The target is the HTH-type transcriptional repressor NicS C-terminal domain-containing protein from a Myxococcales bacterium.

Target sequence: MLAHWNAVLPSLLLRATREERFDATMEALSKFFIEDPDRARLMLRETLDRPEHMRALLKEFVKPWIELLGEQLERAKSQGMVQPCVDPEAYAIQVISMAVSGTAVIDTLQTILPNDPVRGTTRERHVRELIRVARSSLYTDKDAER

Starting minibinder sequence: SPITLSDLKKQFEEFKEYFKELEEDLNEYDEYYDDDEESRRAKDDYIIQKFFFAIMFALAMAFLVDDDEDDDEFIEFLDEILDFARQ

Co-folded model of the target and the binder:
């Protein structure tokens, strides 16, 4: 029994710390996007208007990182921290897509995602939901059975 | 092998030097600025590359950093990355 706790307790603490750092990082990144939406708008415009140029930039600046993230997320799957069904490269691209596209159109979204007295401003609601989706689709949820 | 905060810090220094060189080139371009399309494109590319940089480092911080590091050091480095990207 004590040997099981010695093995289980450090893993539980590591998992809790990882989730807290994930949330803090995603919040900081989302605020970075939202404080200057014109950068996200430029990215989307260039993707649509100059797809060959954007492919070159993605290949140079993004692809090696995505492959590296993929290796580390596969490790996390084998450790039981990340859901076994997660496709790591596709997951990373989904998170980037949600952050960039939501930021690019955030002012337009206010029409259908208005400020709310309980849930907060349009920007706060977008960021909170993005983080919730990104976390819940990544980490294993053993507690969902309760 | 796992990617550590130290690994990311080394990579960050390399990217800072890369962006310093780009900024110097961009400033030389501004000396000849006459509303040239290539000048505007060079500025846009600089912004897009910094944006990719911020995204990739933040994702690496979120997914890859070893938990042995101090929380204060983690947050300080994250802030440093994003502050650099804002410049």
């Amino acid at each position: 029994m004590l040997a099981h706790w010695n093995a289980v307790l450090p893993s539980l603490l590591l998992r809790a710390t990882r989730e807290e750092r994930f949330d803090a990082t995603m919040e900081a990144l989302s605020k970075f996007f939202i404080e200057d939406p014109d950068r996200a708008r430029l990215m989307l415009r260039e993707t649509l208007d100059r797809p060959e140029h954007m492919r070159a930039l993605l290949k140079e600046f993004v692809k090696p990182w995505i492959e590296l993230l993929g290796e580390q997320l596969e490790r996390a799957k084998s450790q039981g921290m990340v859901q076994p069904c997660v496709d790591p490269e596709a997951y990373a691209i989904q998170v980037i897509s949600m952050a960039v596209s939501g930021t690019a159109v955030i002012d337009t979204l206010q029409t259908i995602l208005p400020n709310d007295p309980v849930r907060g401003t349009t920007r706060e609601r977008h960021v909170r939901e993005l983080i919730r989706v990104a976390r819940s689709s990544l980490y294993t949820d053993k507690d969902a059975e309760r | 092998s796992p990617i550590t905060l130290s690994d990311l810090k080394k990579q960050f220094e390399e990217f800072k030097e890369y962006f310093k060189e780009l900024e110097e080139d961009l400033n030389e371009y501004d000396e000849y600025y006459d509303d040239d399309e290539e000048s505007r494109r060079a500025k846009d590319d600089y912004i897009i590359q910094k944006f990719f940089f911020a995204i990739m480092f933040a994702l690496a911080m979120a997914f890859l950093v070893d938990d042995d590091e101090d929380d204060d050091e983690f947050i300080e480095f994250l802030d440093e990355i994003l502050d650099f990207a804002r410049q």

All structures and binding effects described here are computed rather than measured, and may be mistaken.

## Variant 1: F57V and F63L

The F57V and F63L variant is predicted to bind about as tightly as its parent, the starting design. In the binder's second helix, Val57 still meets target Trp65. Leu63 keeps the phenylalanine's contacts with target Phe22, Leu69, Leu73 and Tyr91, losing Leu138. A sizeable aliphatic side chain therefore appears adequate for this hydrophobic pocket. Neither mutation is carried forward.

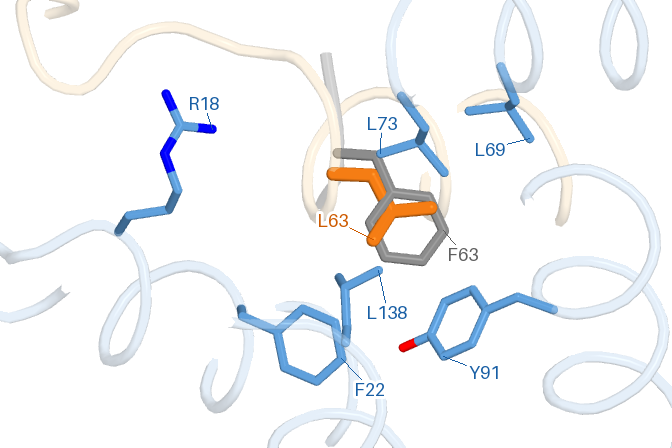
F63L is shown with the old side chain in gray, the new one in orange, and target residues including Phe22, Leu69, Leu73 and Tyr91 in blue. The close-ups each come from a single predicted structure, whose polar contacts are dashed; the description keeps to bonds found in a majority of the models.

## Variant 2: F52M and L78Y

With F52M and L78Y, the binder is expected to bind far less avidly. Binder Phe52, in the second helix, nestles among target Met43, Met54, Leu57, Leu58 and Val62, and methionine loses Met54. In the third helix, Tyr78 retains target Thr25 and Ala28 and adds a hydrogen bond to the Thr25 backbone. A poorer hydrophobic fit at either site may outweigh that bond. The parent is retained.

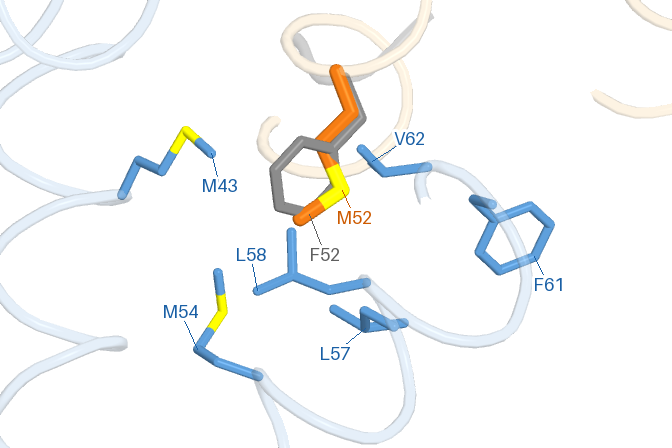
F52M is shown among target Met43, Met54, Leu57, Leu58 and Val62.

## Variant 3: F63A and R86D

For the binder carrying F63A and R86D, predicted association is disfavored relative to the parent. Ala63 only grazes the pocket that phenylalanine fills, probably leaving a cavity. Near the binder's C-terminus, Asp86 trades the arginine's salt bridge to target Glu35 for one to Arg39. The emptied pocket is a plausible cause, although the charge reversal may contribute. Both mutations are dropped.

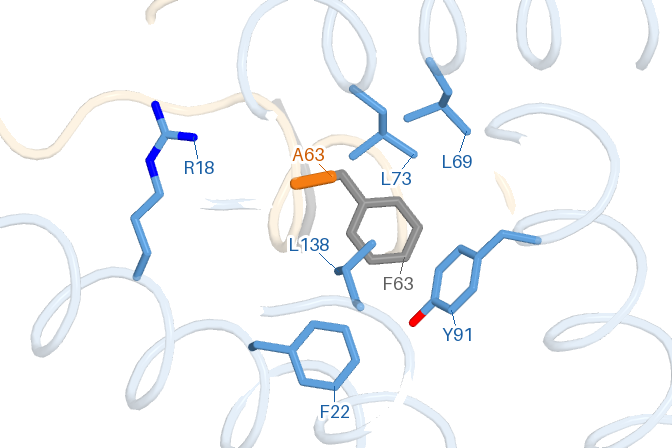
F63A is shown with target Phe22, Leu69, Leu73, Tyr91 and Leu138.

## Variant 4: D66Y and D67Q

Once D66Y and D67Q are introduced, binding is expected to decrease. Both lie in the loop between the binder's second and third helices. Asp67 contacts target Leu14 and forms salt bridges with Arg18 and Arg21, all of which glutamine forfeits, while binder Tyr66 gains a backbone hydrogen bond to Arg21. Removing both neighboring negative charges beside these arginines may be the cost. The parent stays.

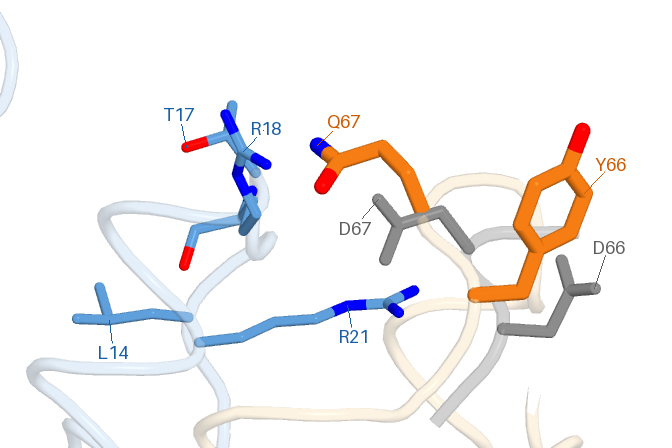
D66Y and D67Q appear beside target Leu14, Thr17, Arg18 and Arg21.

## Variant 5: F63Q and L82I

When F63Q and L82I are put into the binder, predicted affinity falls. Gln63 reaches target Leu69 and Leu73 but loses Phe22, Tyr91 and Leu138. In the third helix, Ile82 preserves the leucine's contacts with target Ala28 and Phe32. A polar amide in the hydrophobic pocket is thus the likelier liability. Neither mutation is kept.

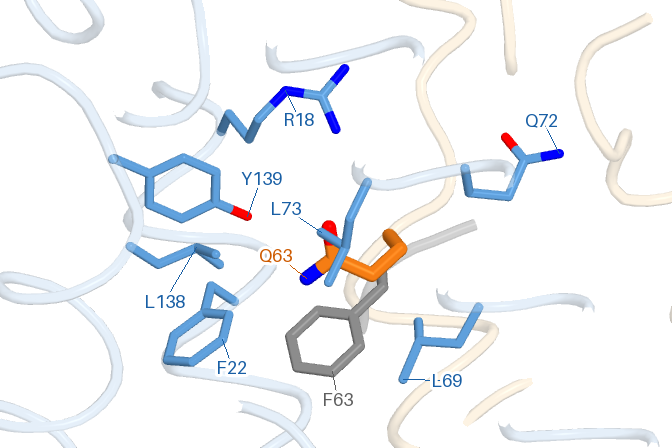
F63Q is shown with target residues including Phe22, Leu69, Leu73 and Leu138.

## Variant 6: P2Y and F74Q

The modelled interaction of the P2Y and F74Q variant loses strength against the parent. Binder Pro2 rests on target Arg75, which tyrosine only brushes, and the neighboring binder residues Ser1 and Ile3 release target Gln72. In the third helix, Gln74 stays against target Arg21 and adds a hydrogen bond. Either the loosened N-terminus or the lost aromatic ring could be responsible, and both mutations are discarded.

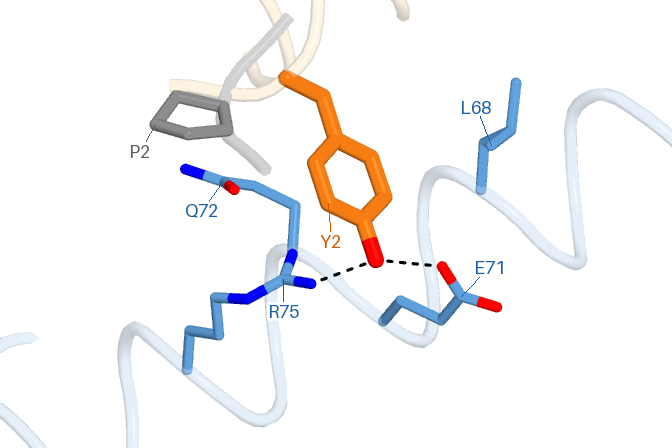
P2Y is shown near target Leu68, Glu71, Gln72 and Arg75.

## Variant 7: F52E and L78Q

The F52E and L78Q variant is predicted to bind far more loosely than the parent. Binder Glu52 loses target Met54, Leu57 and Leu58 and brings a charge into a nonpolar patch. Binder Gln78 hydrogen-bonds to target Thr25 but gives up Ala28. Stripping water from polar groups at these sites is probably costly, though their shares cannot be separated. The parent is retained.

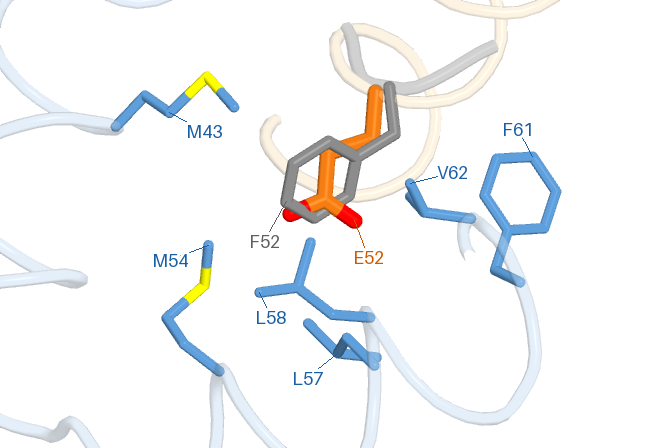
F52E is shown among target Met43, Met54, Leu57, Leu58 and Val62.

## Variant 8: E69D and L82V

With E69D and L82V, the binder is expected to bind less avidly. In the binder's loop, Asp69 preserves the backbone hydrogen bond to target Arg21. Binder Val82 still meets target Ala28 but no longer reaches Phe32, suggesting that valine is too short for this site. Neither mutation advances.

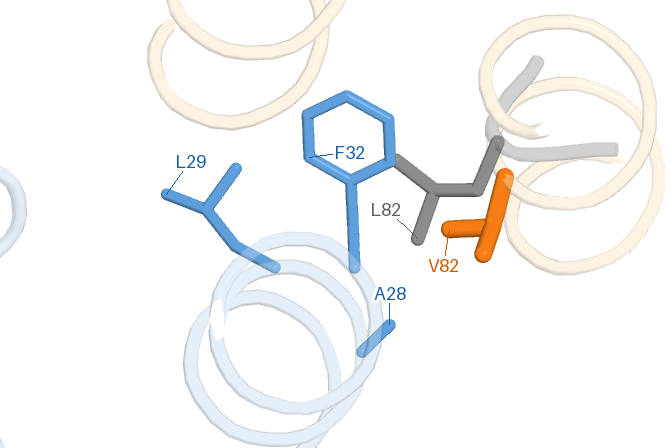
L82V appears beside target Ala28, Leu29 and Phe32.

## Variant 9: F15Y and I75V

For the binder carrying F15Y and I75V, computed association is on par with the parent. In the first helix, Tyr15 keeps the phenylalanine's contact with target Trp65, hydrogen-bonds to it and also reaches Phe61. In the third helix, Val75 loses only a marginal contact with target Ala24. The added interactions bring no evident net benefit, and the parent stays.

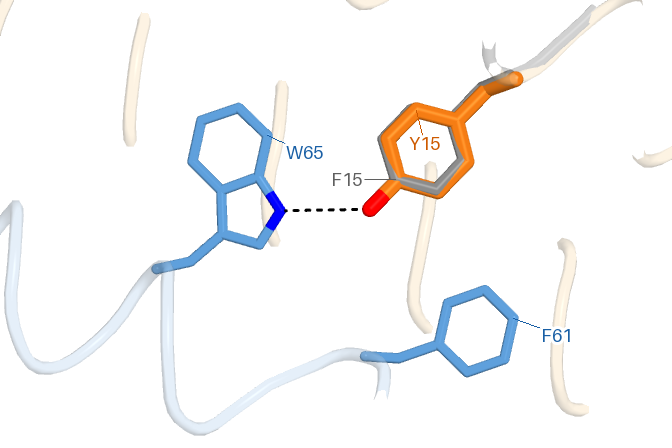
F15Y is shown with target Phe61 and Trp65.

## Variant 10: L8Y and Y18W

Once L8Y and Y18W enter the binder's first helix, binding is expected to decrease. Leu8 sits against target Trp65, which tyrosine only skims, while binder Trp18 maintains contact with target Phe61. The binder's N-terminus also loses interactions with target Gln72 and Arg75. The larger rings may fit this surface poorly, despite contacts gained along the second helix. Both are dropped.

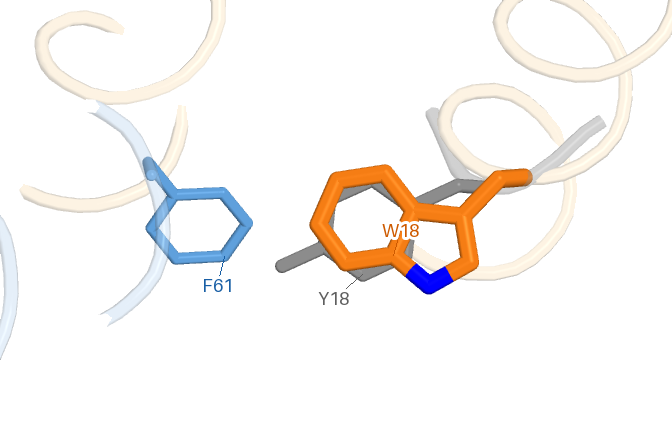
Y18W is shown next to target Phe61.

## Variant 11: F15Y and D71E

When F15Y is combined with D71E, predicted affinity holds. Binder Tyr15 again meets target Phe61 and hydrogen-bonds to Trp65. In the third helix, Glu71 preserves the aspartate's salt bridge with target Arg21, suggesting that either acidic side chain can serve there. The parent is unchanged.

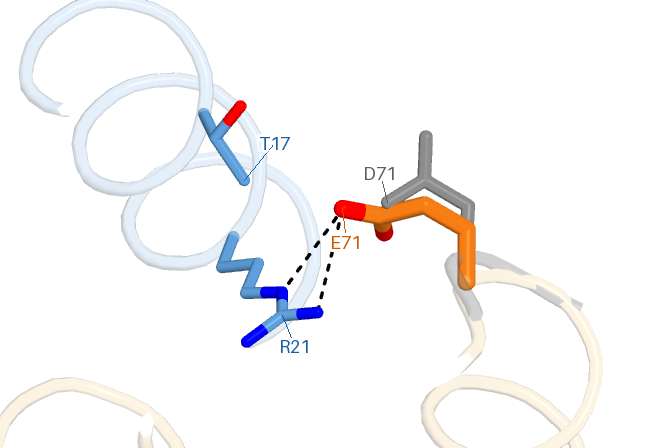
D71E appears with target Thr17 and Arg21.

## Variant 12: P2I and L78A

The modelled interaction of the P2I and L78A variant is far weaker than the parent's. Binder Ile2 loses target Arg75, and binder Ala78 makes no stable contact where leucine covers target Thr25 and Ala28. The Arg75 contact also disappears in variants 1 and 11 without a net penalty, so shortening Leu78 is the more likely cause. Neither mutation is kept.

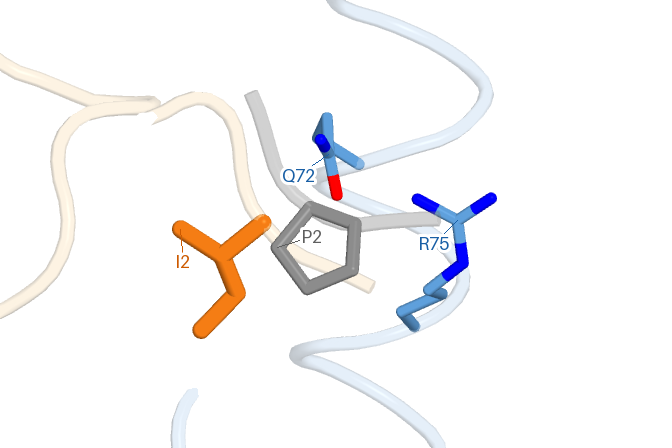
P2I is shown near target Gln72 and Arg75.

## Variant 13: D44I and M61Y

The D44I and M61Y variant is predicted to bind much more loosely than the parent. In the second helix, Ile44 keeps target Leu42 and removes a negative charge next to Glu46, which would ordinarily help. Binder Met61 lightly touches target Thr25, whereas tyrosine has no lasting target contact. These contacts do not explain so large a loss. The parent stays.

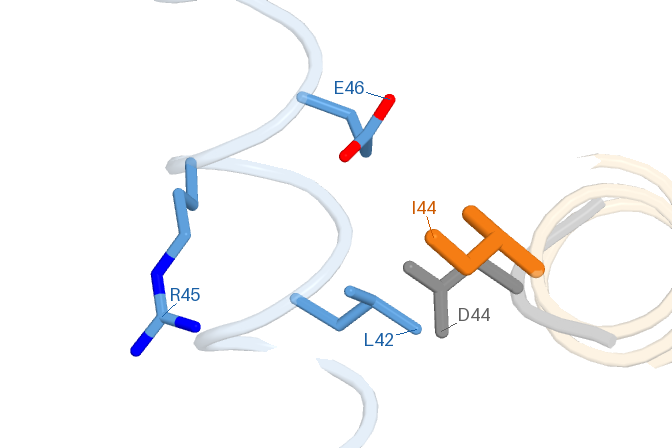
D44I is shown with target Leu42, Arg45 and Glu46.

## Variant 14: A58M and E69S

With A58M and E69S, the binder is expected to bind more avidly. In the second helix, Ala58 reaches only target Leu29, while methionine extends across Thr25, Ala28 and Leu29. In the loop, Ser69 keeps the backbone hydrogen bond to target Arg21 and adds another hydrogen bond to it. Fuller packing, the new polar contact or both may account for the gain. This variant becomes the parent.

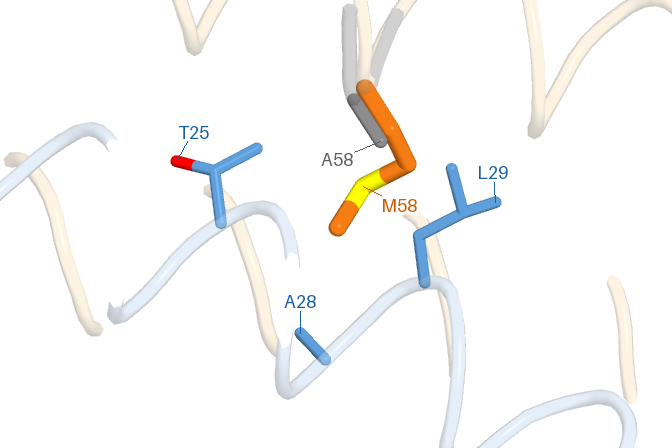
A58M appears beside target Thr25, Ala28 and Leu29.

## Variant 15: Q49K and L64N

For the binder carrying Q49K and L64N, predicted association matches that of the new parent. Gln49, in the second helix, contacts target Leu57, and lysine also reaches Phe61, presumably through its long aliphatic stem. Binder Leu64, in the loop, has no stable target contact in this parent, while asparagine gains a backbone hydrogen bond to target Arg18. The pair is not adopted.

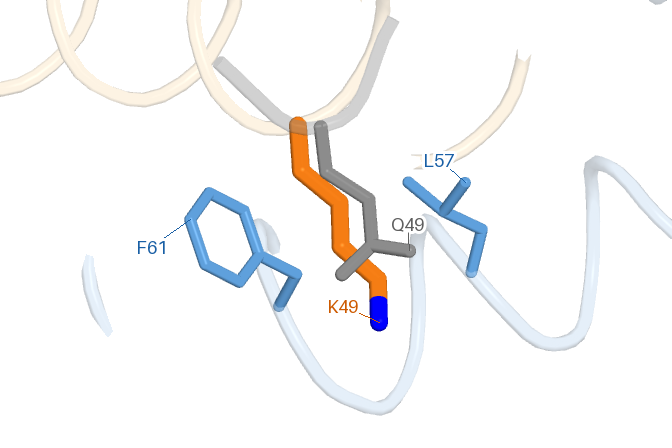
Q49K is shown with target Leu57 and Phe61.

## Variant 16: Q49K and D67P

Once Q49K is paired with D67P, binding is expected to increase over the parent. Binder Lys49 again spans target Leu57 and Phe61, and binder Met56 gains target Ile66 and Ile96. Pro67 gives up the aspartate's salt bridge to target Arg21 and only brushes Leu14. The contrast with variant 15 hints that proline helps, perhaps by stiffening the loop, but it is never tested alone. Both mutations are carried into the new parent.

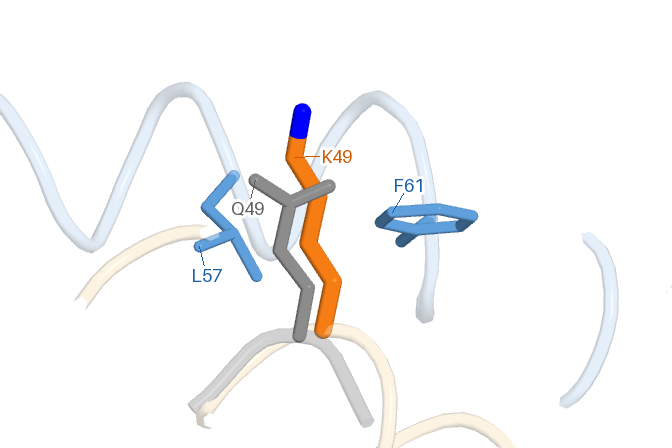
Q49K appears alongside target Leu57 and Phe61.

## Variant 17: R40D and L82F

When R40D and L82F are put into the binder, predicted affinity falls. In the second helix, Asp40 removes a positive charge near target Arg45 but forms no steady contact. Binder Phe82 keeps target Phe32 while exchanging Ala28 for Lys31 and Glu35, and binder Met56, Met58 and Leu59 each lose some packing. The bulkier ring may shift how the helices sit. The parent is retained.

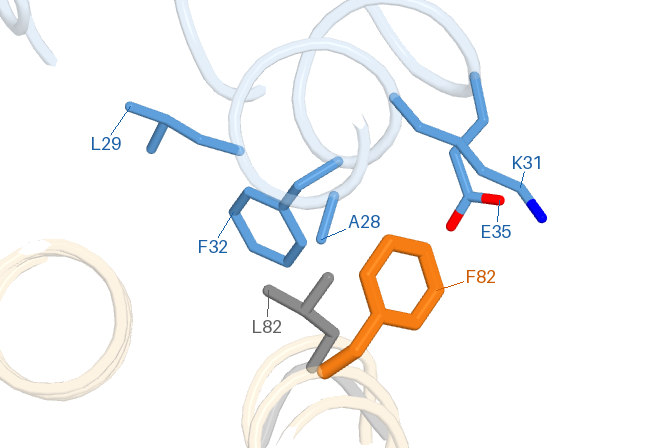
L82F is shown with target Ala28, Leu29, Lys31, Phe32 and Glu35.

## Variant 18: F57L and A85G

The modelled interaction of the F57L and A85G variant loses strength against the parent. Binder Leu57 still meets target Trp65, but Gly85, in the third helix, lacks the methyl group that rests on target Phe32. Binder Met56, Met58 and Leu59 again lose contacts. Since variant 1 tolerates valine at position 57, glycine, which also tends to destabilize helices, is the likelier cause. Neither mutation is kept.

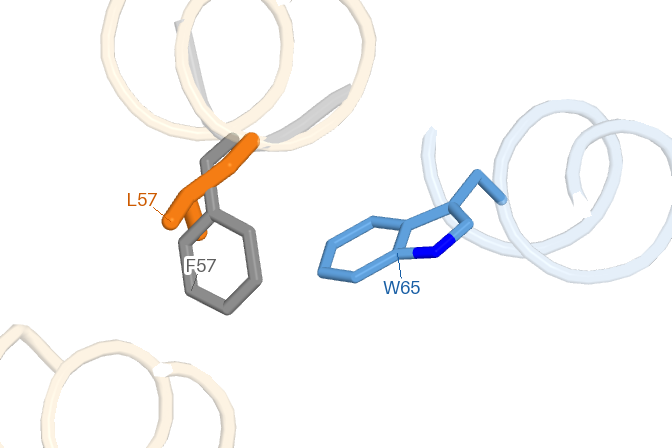
F57L is shown next to target Trp65.

## Final design

The best design overall is variant 16, which carries Q49K, A58M, D67P and E69S. It is predicted to bind more tightly than the starting design, and its interface is modelled with confidence.

Final sequence: SPITLSDLKKQFEEFKEYFKELEEDLNEYDEYYDDDEESRRAKDDYIIKKFFFAIMFMLAMAFLVDPDSDDDEFIEFLDEILDFARQ

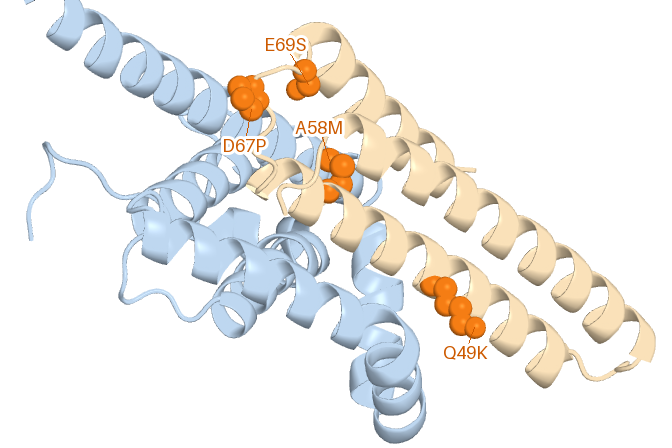
The final complex is shown with the target in pale blue, the binder in pale orange and the side chains that differ from the start as orange spheres.

## What the target wants from a binder

The predictions favor a hydrophobic face along the binder's second helix, carried by Ile48, Phe51, Phe52, Ile55, Met56, Leu59 and Phe63. Position 63 appears to need a large nonpolar side chain, either phenylalanine or leucine. On the third helix, Leu78, Leu82 and Ala85 seem well sized for target Thr25, Ala28 and Phe32. Around target Arg21, the favored arrangement offers hydrogen bonds from the loop and an acidic residue at binder position 71. The predicted gains come from Met58 together with Ser69, and Lys49 together with Pro67.

Because every variant pairs mutations, preferences at single positions remain inferences. The predictions argue most strongly against replacing binder Leu78, and against the D44I and M61Y pair. They also favor keeping Phe52, although it only ever changes alongside Leu78. Other changes they disfavor are small or polar residues at 63, valine or phenylalanine at 82, glycine at 85, and enlarging positions 8 and 18 together. Overall, they favor preserving close hydrophobic fit over trading it for an extra hydrogen bond.